# Reading an exposed strand: a nanobody on an IS110-like transposase domain

A tyrosine stands out on this target's surface, on a strand whose edge is open to a partner. Beside it runs a helix lined with greasy side chains, and around both are several lysines. A binder here had to suit the strand's backbone, the oily helix and the positive charge together.

The target was a transposase IS110-like N-terminal domain-containing protein, known from ecological metagenomes. The binder was a nanobody, a single antibody domain that makes contact through three loops (CDR1 to CDR3) and sometimes through its framework.

Target sequence: MYYIGIDVSKKDLSVFDGKKDLKFINKEGLKSFKKYLKKKVNFSDLVITFEPTGVYSLYLKEFCAKNSIKAYIVNPKKSHNFTRALGKRSKTDKIDARILYQFHKLIDLKVSSSR

Starting nanobody: QVQLVESGGGLVQAGGSLTLSCVASGRTSSIDVTGWFRQAPGKEREFVAAISLSSGSTNYADSVKGRFTISRDDAKNTVYLQMNSLKPEETAVYYCAAQWERRGGYGYDVDLYWGQGTQVTVSS

The two are predicted to dock like this:
């Protein structure tokens, strides 16, 4: 399996592919991202890890579905009372592409198979 | 929903040992994987070790294999990280993380819970 972590923002997809950091424009840059991926891996062997960022992550989610790429979607939670008080995740708690990539170590234990 | 509390951090000499604990409370029956991450000052948070609560299978970062052991006590809802032969570069805040499958999600849609962290300081 080949694993990629992506930090999704309004403007950019910040990609860590296990070796390199790359950037693509969100939505419009998905064609270039697809070309990059096709050079590296068969999509049946690919898992992309990202966190939901509201509407901005929907383009990537749709891209994965259309291309039959497995999406590992990680929803970070704080304690239930603290999370409700804040309303949203603070910037210091942002999960970046490199840590999202490292979650494949958790995936391999439970969900790394095609199931 | 789920709360994670780490303990067992502290100051230890290089070559020494510590055991970290991660106690889960709340709706713990849905947790399927628990792991440890660490963050040194000025560095990104990195994976250390994880254990499947269903199978008992484990995974370790290459830098800690053979020195660290992750284990569990299901009766206490606790996951342990035994750290042996500690090195000064392992000085970091250690965070417990637990995941569970999110109902109604696409693909592998999971909720991830973090603890608040426990400081480990390894002096030379």
């Amino acid at each position: 399996m080949y694993y990629i972590g992506i930090d999704v923002s309004k403007k950019d997809l910040s990609v860590f592919d296990g070796k390199k950091d790359l950037k693509f424009i969100n939505k419009e840059g998905l064609k270039s991202f697809k070309k990059y991926l096709k050079k590296k891996v068969n999509f049946s062997d690919l898992v992309i890890t990202f966190e939901p960022t509201g509407v901005y992550s929907l383009y990537l989610k749709e891209f994965c579905a259309k291309n039959s790429i497995k999406a590992y979607i990680v929803n970070p939670k704080k304690s239930h009372n603290f999370t409700r008080a804040l309303g949203k995740r603070s910037k210091t708690d942002k999960i970046d592409a490199r840590i999202l990539y490292q979650f494949h170590k958790l995936i391999d234990l439970k969900v790394s198979s095609s199931r | 929903q789920v709360q994670l509390v780490e303990s067992g951090g502290g100051l230890v000499q290089a070559g020494g040992s510590l055991t970290l604990s991660c106690v889960a409370s709340g709706r713990t029956s849905s947790i399927d994987v628990t792991g440890w991450f660490r963050q040194a000052p000025g560095k990104e948070r990195e994976f250390v070790a994880a254990i499947s609560l269903s199978s008992g299978s484990t995974n370790y970062a290459d830098s800690v294999k053979g020195r660290f052991t992750i284990s569990r006590d299901d009766a206490k809802n606790t996951v342990y990280l035994q750290m042996n032969s500690l090195k000064p570069e392992e000085t970091a805040v250690y965070y417990c993380a637990a995941q569970w499958e999110r109902r109604g999600g696409y693909g592998y849609d999971v909720d991830l819970y973090w603890g608040q962290g426990t400081q480990v300081t390894v002096s030379s």

Residues were numbered straight along each chain, not by an antibody scheme. Everything below was computed, never measured: the structures were modelled, and each outcome reflects how favorably a model scored the interface. Each mutant was compared with the reference, the best design so far, and replaced it only if it was predicted to be better.

## The starting interface

The tyrosine is the target's Y72. In the starting model, the binder's CDR3 ran alongside its strand: Y108, V110 and L112 made backbone-to-backbone hydrogen bonds with the target's A71, I73, N75 and K77. Framework residues F37, F47 and W114 covered the target's F103 and L106 on the helix, and R45 rested against I99. N59 in CDR2 reached the helix at K105.

## The helix edge and the neighboring strand

The first mutant carried N59V in CDR2 and Y113Q at the end of CDR3. Predicted binding was greatly reduced, and the reference stayed. The N59 side chain had hydrogen-bonded to the backbone of the target's K105 and lain against L109, while Y113 had rested on K77. The mutant gave no trustworthy placement, so its new contacts can't be read. One possible reason is that valine can't form the hydrogen bond asparagine had made, but the two substitutions weren't separated.

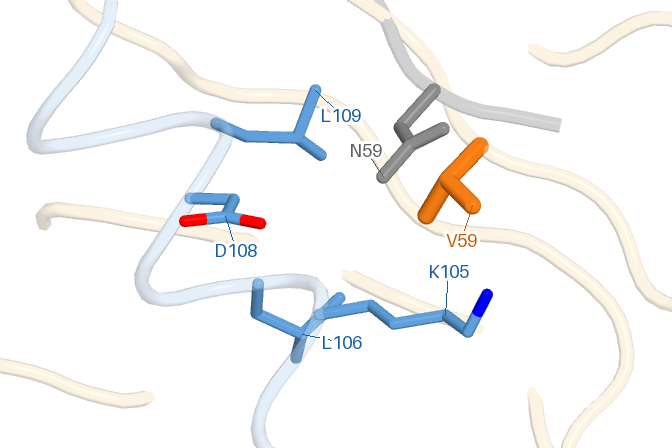
Close-up of N59V, with the old side chain in gray, the new one in orange and the target's K105, L106, D108 and L109 in blue. Each close-up shows one of several predicted models, with close polar atoms joined by dashes; a bond that most other predictions lack is treated as absent in the text.

The next mutant combined two CDR3 substitutions, Q99F and Y108R. It was favored by the calculation and became the new reference. Q99 had hydrogen-bonded to the target's Y72 and touched L106; F99 gave up that bond and lay against L106 and I107. R108 still covered Y72 and kept its backbone pairing with I73, though not with A71. An aromatic ring probably suited the greasy helix better than a polar amide, although the pair was tested only together.

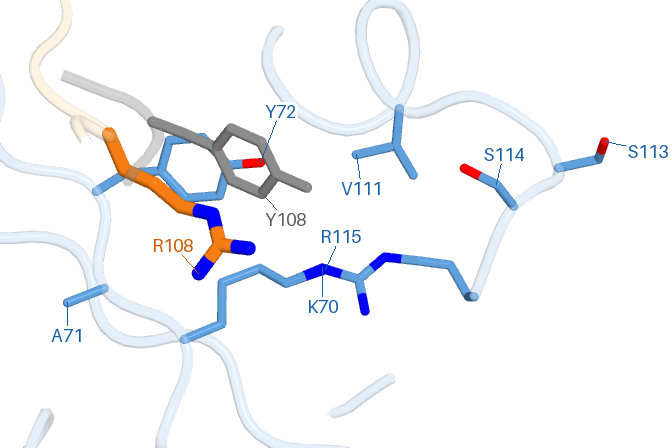
Close-up of Y108R near the target's K70, A71, Y72 and V111.

V110A changed one residue in the middle of the CDR3 strand. The mutant was a far poorer predicted binder, so the reference was kept. V110 had packed against the target's V74 while its backbone bonded to I73 and N75. Alanine kept the backbone pairing but lost the V74 contact, and the whole pose shifted, costing D111 its contact with K77. Alanine was probably too small to fill the space beside V74.

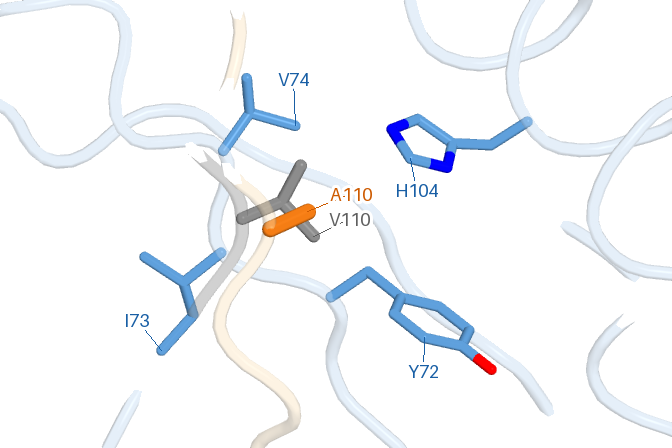
Close-up of V110A beside the target's Y72, I73, V74 and H104.

Four substitutions came next: A50V and N59I in CDR2, with L112W and Y113H in CDR3. The modelled interface deteriorated badly, and the reference held. L112 had sat against the target's V74 and F103 and paired with the backbone of N75 and K77. In the mutant the nanobody took a different pose, with W112 over by N81, F82 and A85. V50 still met L106, I59 touched Q102 and L106 without the old hydrogen bond, and H113 had no lasting contact. Tryptophan may have been too bulky for the leucine's place, but no single change can be blamed.

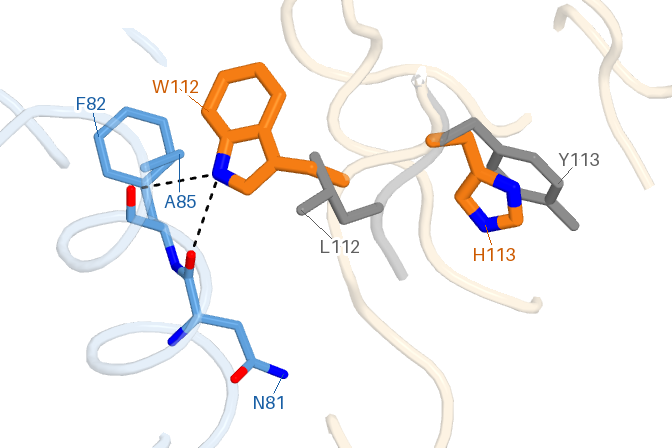
Close-up of L112W and Y113H, with the old binder laid onto the new pose and the target's N81, F82 and A85 shown.

A50V in CDR2 was then paired with F99L in CDR3. The combination was strongly disfavored by the calculation and wasn't carried forward. A50 had touched the target's L106, and F99 had covered L106 and I107. No reliable pose emerged. Leucine is greasy too but lacks the flat aromatic ring, which may have mattered here; A50V could equally have contributed.

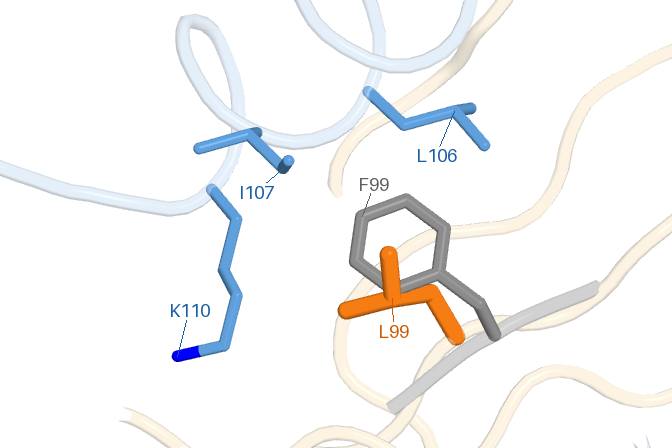
Close-up of F99L near the target's L106, I107 and K110.

## The K77 end of the strand

This mutant joined D32A in CDR1 to R103N, L112H and Y113T in CDR3. There was a large predicted loss, and the reference remained. D32 had formed a salt bridge with the target's K110, L112 had packed on V74 and F103, and Y113 had lain on K77; R103 had no steady contact. The model couldn't place the mutant with confidence. Histidine is more polar than leucine and so perhaps a poorer match for V74 and F103, but that is only one of four changes.

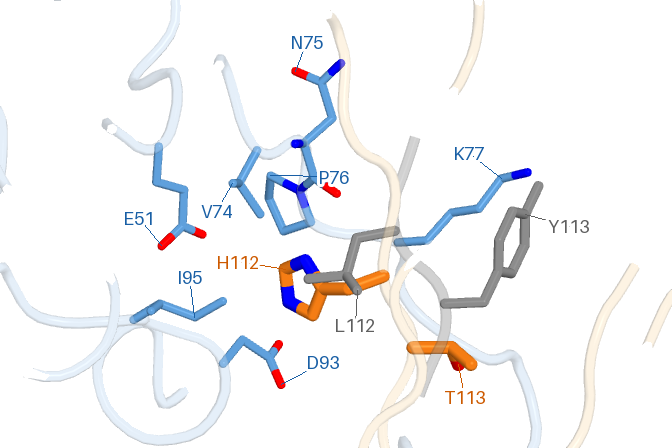
Close-up of L112H and Y113T around the target's V74, N75, P76 and K77.

D109E and L112V, both in CDR3, were tested together. The mutant was a poorer predicted binder, though not drastically so, and the reference stayed. D109 had only grazed the target's I73 and N75; E109 packed on I73 and formed a salt bridge with K61. V112 kept every contact that L112 had made, and W114 even gained a backbone bond to K77. These contacts don't explain the loss.

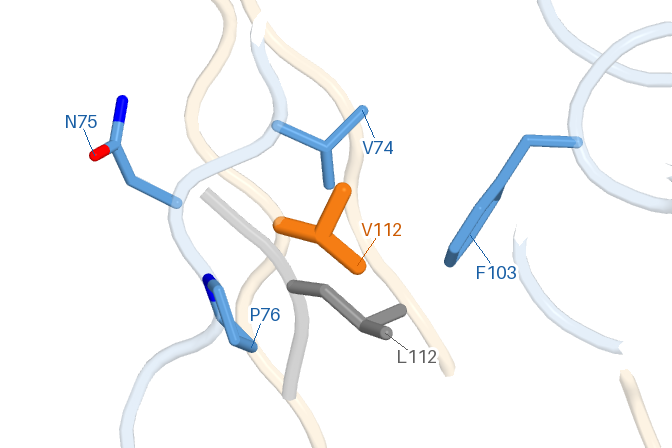
Close-up of L112V beside the target's V74, N75, P76 and F103.

D111G was a single substitution near the end of CDR3. Predicted binding was greatly reduced, and the reference was kept. The D111 side chain had lain against the target's K77, whereas G111 only brushed N75. The neighboring V110 also lost a backbone hydrogen bond to the N75 side chain. The likeliest reason is the loss of a negative charge beside a positive lysine.

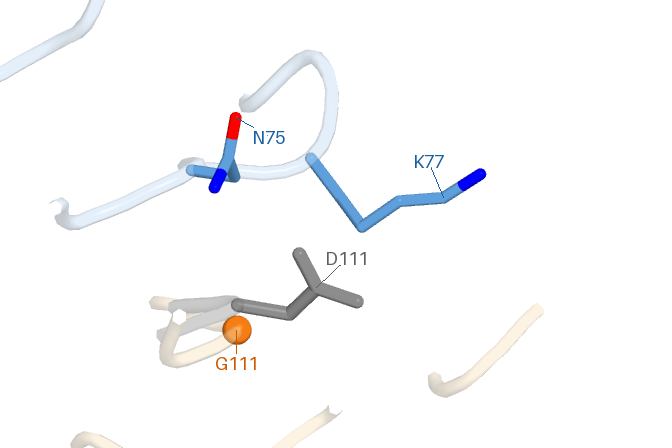
Close-up of D111G with the target's N75 and K77.

## The CDR3 tip and the tyrosine

R103S altered a residue at the tip of CDR3. Predicted binding was essentially unchanged, so the reference wasn't replaced. Neither arginine nor serine held a steady contact with the target, which probably explains why the exchange mattered so little.

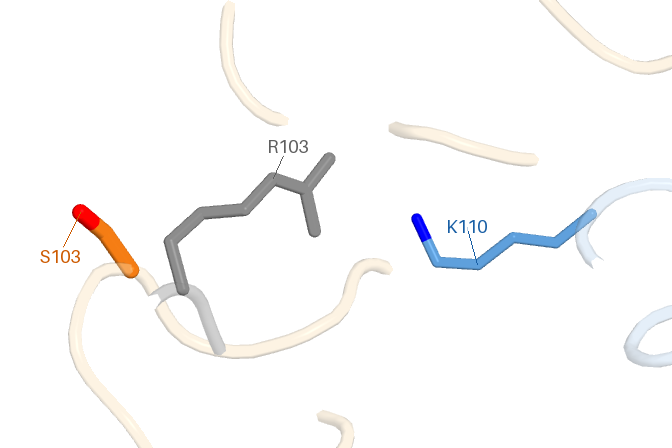
Close-up of R103S, with the target's K110 nearby.

R108L returned to the position beside the target's Y72. It brought a predicted gain and became the new reference. Leucine kept both of arginine's contacts, the packing on Y72 and the backbone pairing with I73. Around it, V110 gained contact with I107, and L112 with P76. A greasy side chain probably suited this surface better than a charged one.

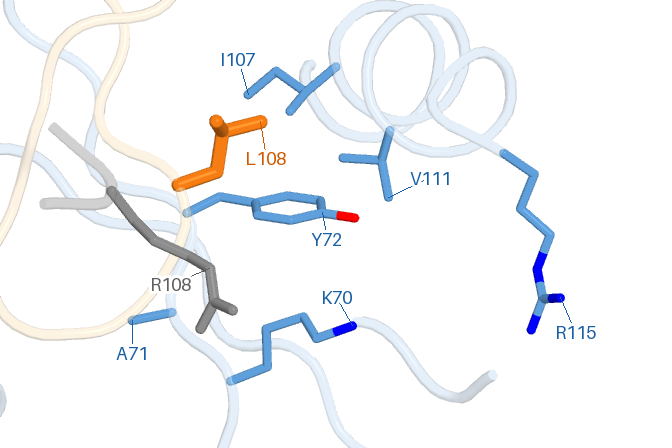
Close-up of R108L near the target's A71, Y72, I107 and V111.

Y106L changed another residue toward the tip of CDR3. Alone, it was heavily disfavored by the calculation, and the reference stood. Y106 had only grazed the target's K61, and the leucine made no steady contact at all. So small a change in contacts doesn't account for so large a predicted loss.

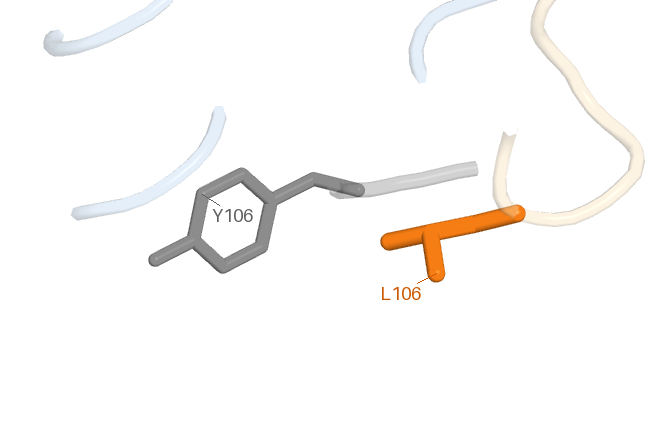
Close-up of Y106L, with the old binder laid onto the new pose and no target residue close enough to be drawn.

## From CDR2 across to the strand

The next mutant held N59S in CDR2 with G105S, D111N and L112M in CDR3. The modelled interface deteriorated severely, and the reference was retained. N59 had bonded to the backbone of the target's K105, D111 had met K77, and L112 had packed on V74, P76 and F103; G105 had touched nothing steadily. No dependable pose came back. Asparagine lacks aspartate's charge, so a weaker match to K77 is one plausible cause among four changes.

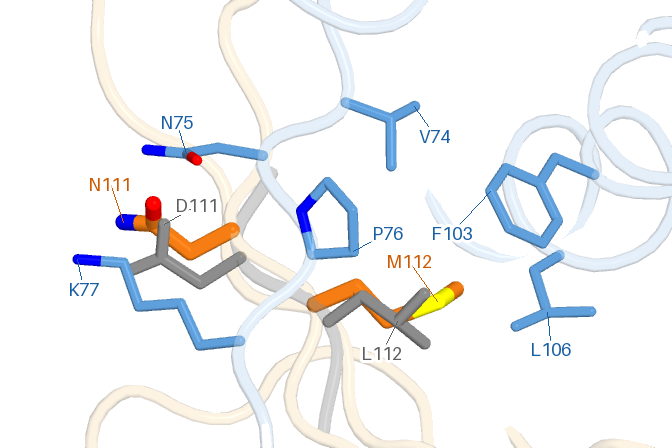
Close-up of L112M and D111N near the target's V74, N75, K77 and F103.

V33T in CDR1 was combined with L108P in CDR3. The pair was a much poorer predicted binder and was set aside. V33 had packed on the target's L106, L109 and K110, while L108 had covered Y72 and paired with the backbone of I73. The mutant had no confident placement. Proline is a poor fit for strand-like backbone pairing, which may have contributed, though V33T changed at the same time.

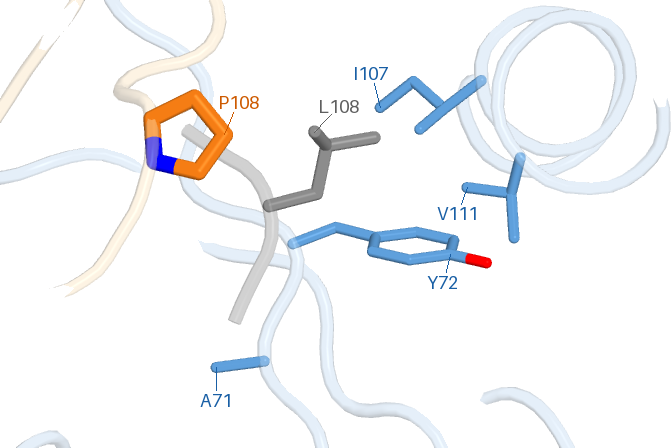
Close-up of L108P, laid onto the earlier design's pose, with the target's A71, Y72, I107 and V111.

S52R in CDR2 was grouped with W100Q, Y106L and G107T in CDR3. The modelled interface improved, and this mutant became the new reference. S52 had only skimmed the target's L109 and S113; R52 packed on V111. The binder's L106 now lay against S68 and K70 and paired with the backbone of A71, and T107 reached I73. Position 100 stayed out of contact. There were costs: D32 and E101 let go of K110, and V33 of L109. The longer run of contact along the strand probably outweighed them, but the gain belongs to the group. Y106L had fared badly alone, so its effect seemed to depend on its companions.

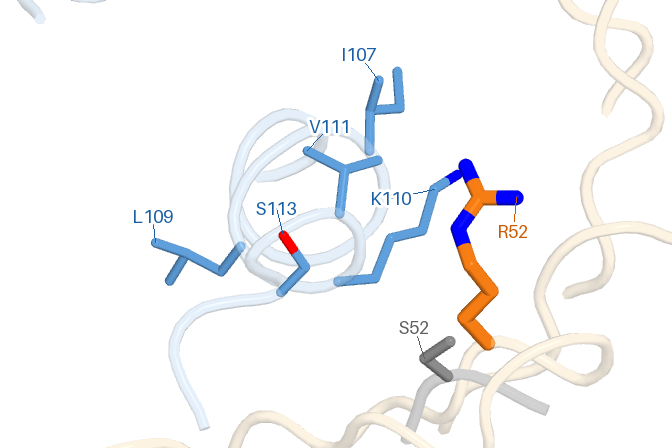
Close-up of S52R near the target's L109, K110, V111 and S113.

## The strand and helix together

Four CDR3 substitutions followed: F99L, L106W, L108Y and Y113F. Predicted binding fell sharply, and the reference was kept. F99 had covered the target's F103, L106 and I107, but L99 kept only L106. W106 lost the contacts of the leucine it replaced. Y108 still covered Y72 and gained a hydrogen bond to K110, and F113 stayed on K77. The new polar contact probably didn't make up for the greasy contact lost, though the causes can't be separated.

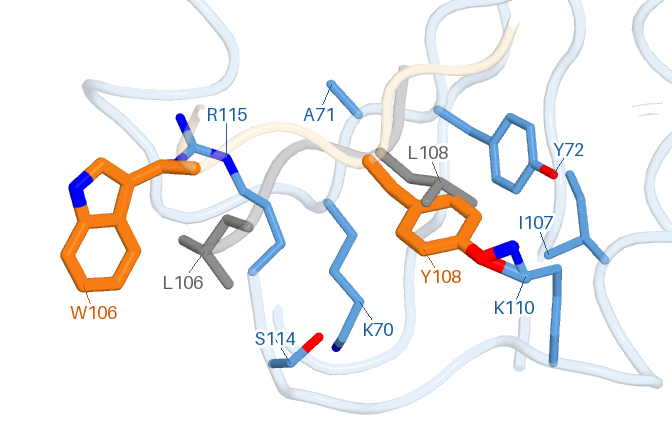
Close-up of L108Y and L106W around the target's K70, A71, Y72 and K110.

V110L revisited the middle of the CDR3 strand. The calculation found it about level with the reference, which therefore stayed. Valine had packed on the target's V74; leucine turned to Y72 and I107 instead. The backbone pairing with I73 and N75 survived, although a further bond to N75 was lost. Both side chains are greasy and of similar size, so one set of contacts probably stood in for the other.

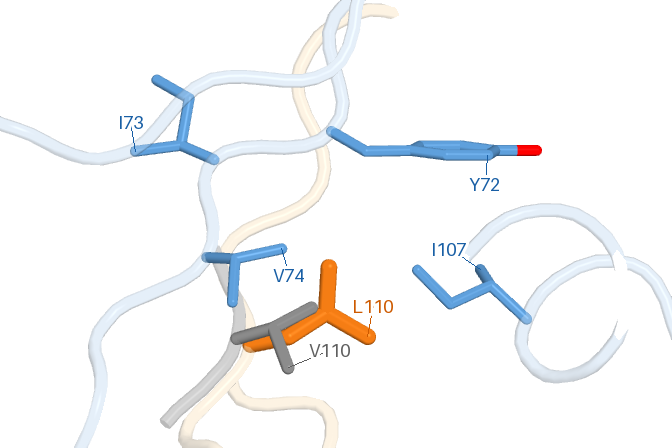
Close-up of V110L beside the target's Y72, I73, V74 and I107.

The overall best design was therefore the S52R, W100Q, Y106L and G107T mutant, which also carried F99 and L108 from earlier rounds. It was predicted to be far better than the starting nanobody, with a confidently modelled interface.

Final design: QVQLVESGGGLVQAGGSLTLSCVASGRTSSIDVTGWFRQAPGKEREFVAAIRLSSGSTNYADSVKGRFTISRDDAKNTVYLQMNSLKPEETAVYYCAAFQERRGGLTLDVDLYWGQGTQVTVSS

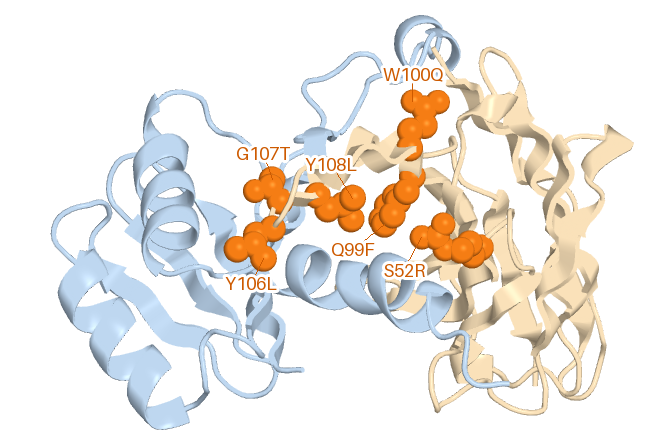
The whole final complex, with the target in pale blue, the binder in pale orange and the side chains that differ from the start as orange spheres.

## What this target wants from a binder

The predictions favor a CDR3 that runs along the target's strand and pairs with its backbone from A71 to K77. In the final model, binder positions 106, 108, 110 and 112 did this. Pairing alone wasn't enough, since V110A kept it and still fared far worse. Position 110 wants a greasy side chain larger than alanine; valine and leucine scored alike. At 108, leucine was preferred to arginine, while proline and tyrosine appeared only in losing groups. Leucine is the safest choice at 112: tryptophan, histidine, valine and methionine all sat in poorer mutants, though never alone.

Facing the helix, the predictions favor an aromatic residue at 99, against the target's F103, L106 and I107. Leucine there lost twice, both times in company. Near K77, an acid at 111 is well supported, because glycine alone was costly and asparagine appeared in a losing group. Asparagine at 59, bonded to the K105 backbone, also looks worth keeping, with the same caution about grouped changes.

Some positions leave more room. Serine replaced arginine at 103 without a clear effect. Arginine at 52 and threonine at 107 gained contacts, but only within one successful group, and leucine at 106 should be judged with its neighbors. The framework contacts from F37, R45, F47 and W114 were never varied, so the safest course is to preserve them. Above all, the predictions warn against small or polar replacements where the binder meets greasy surface, and against removing the negative charge beside K77.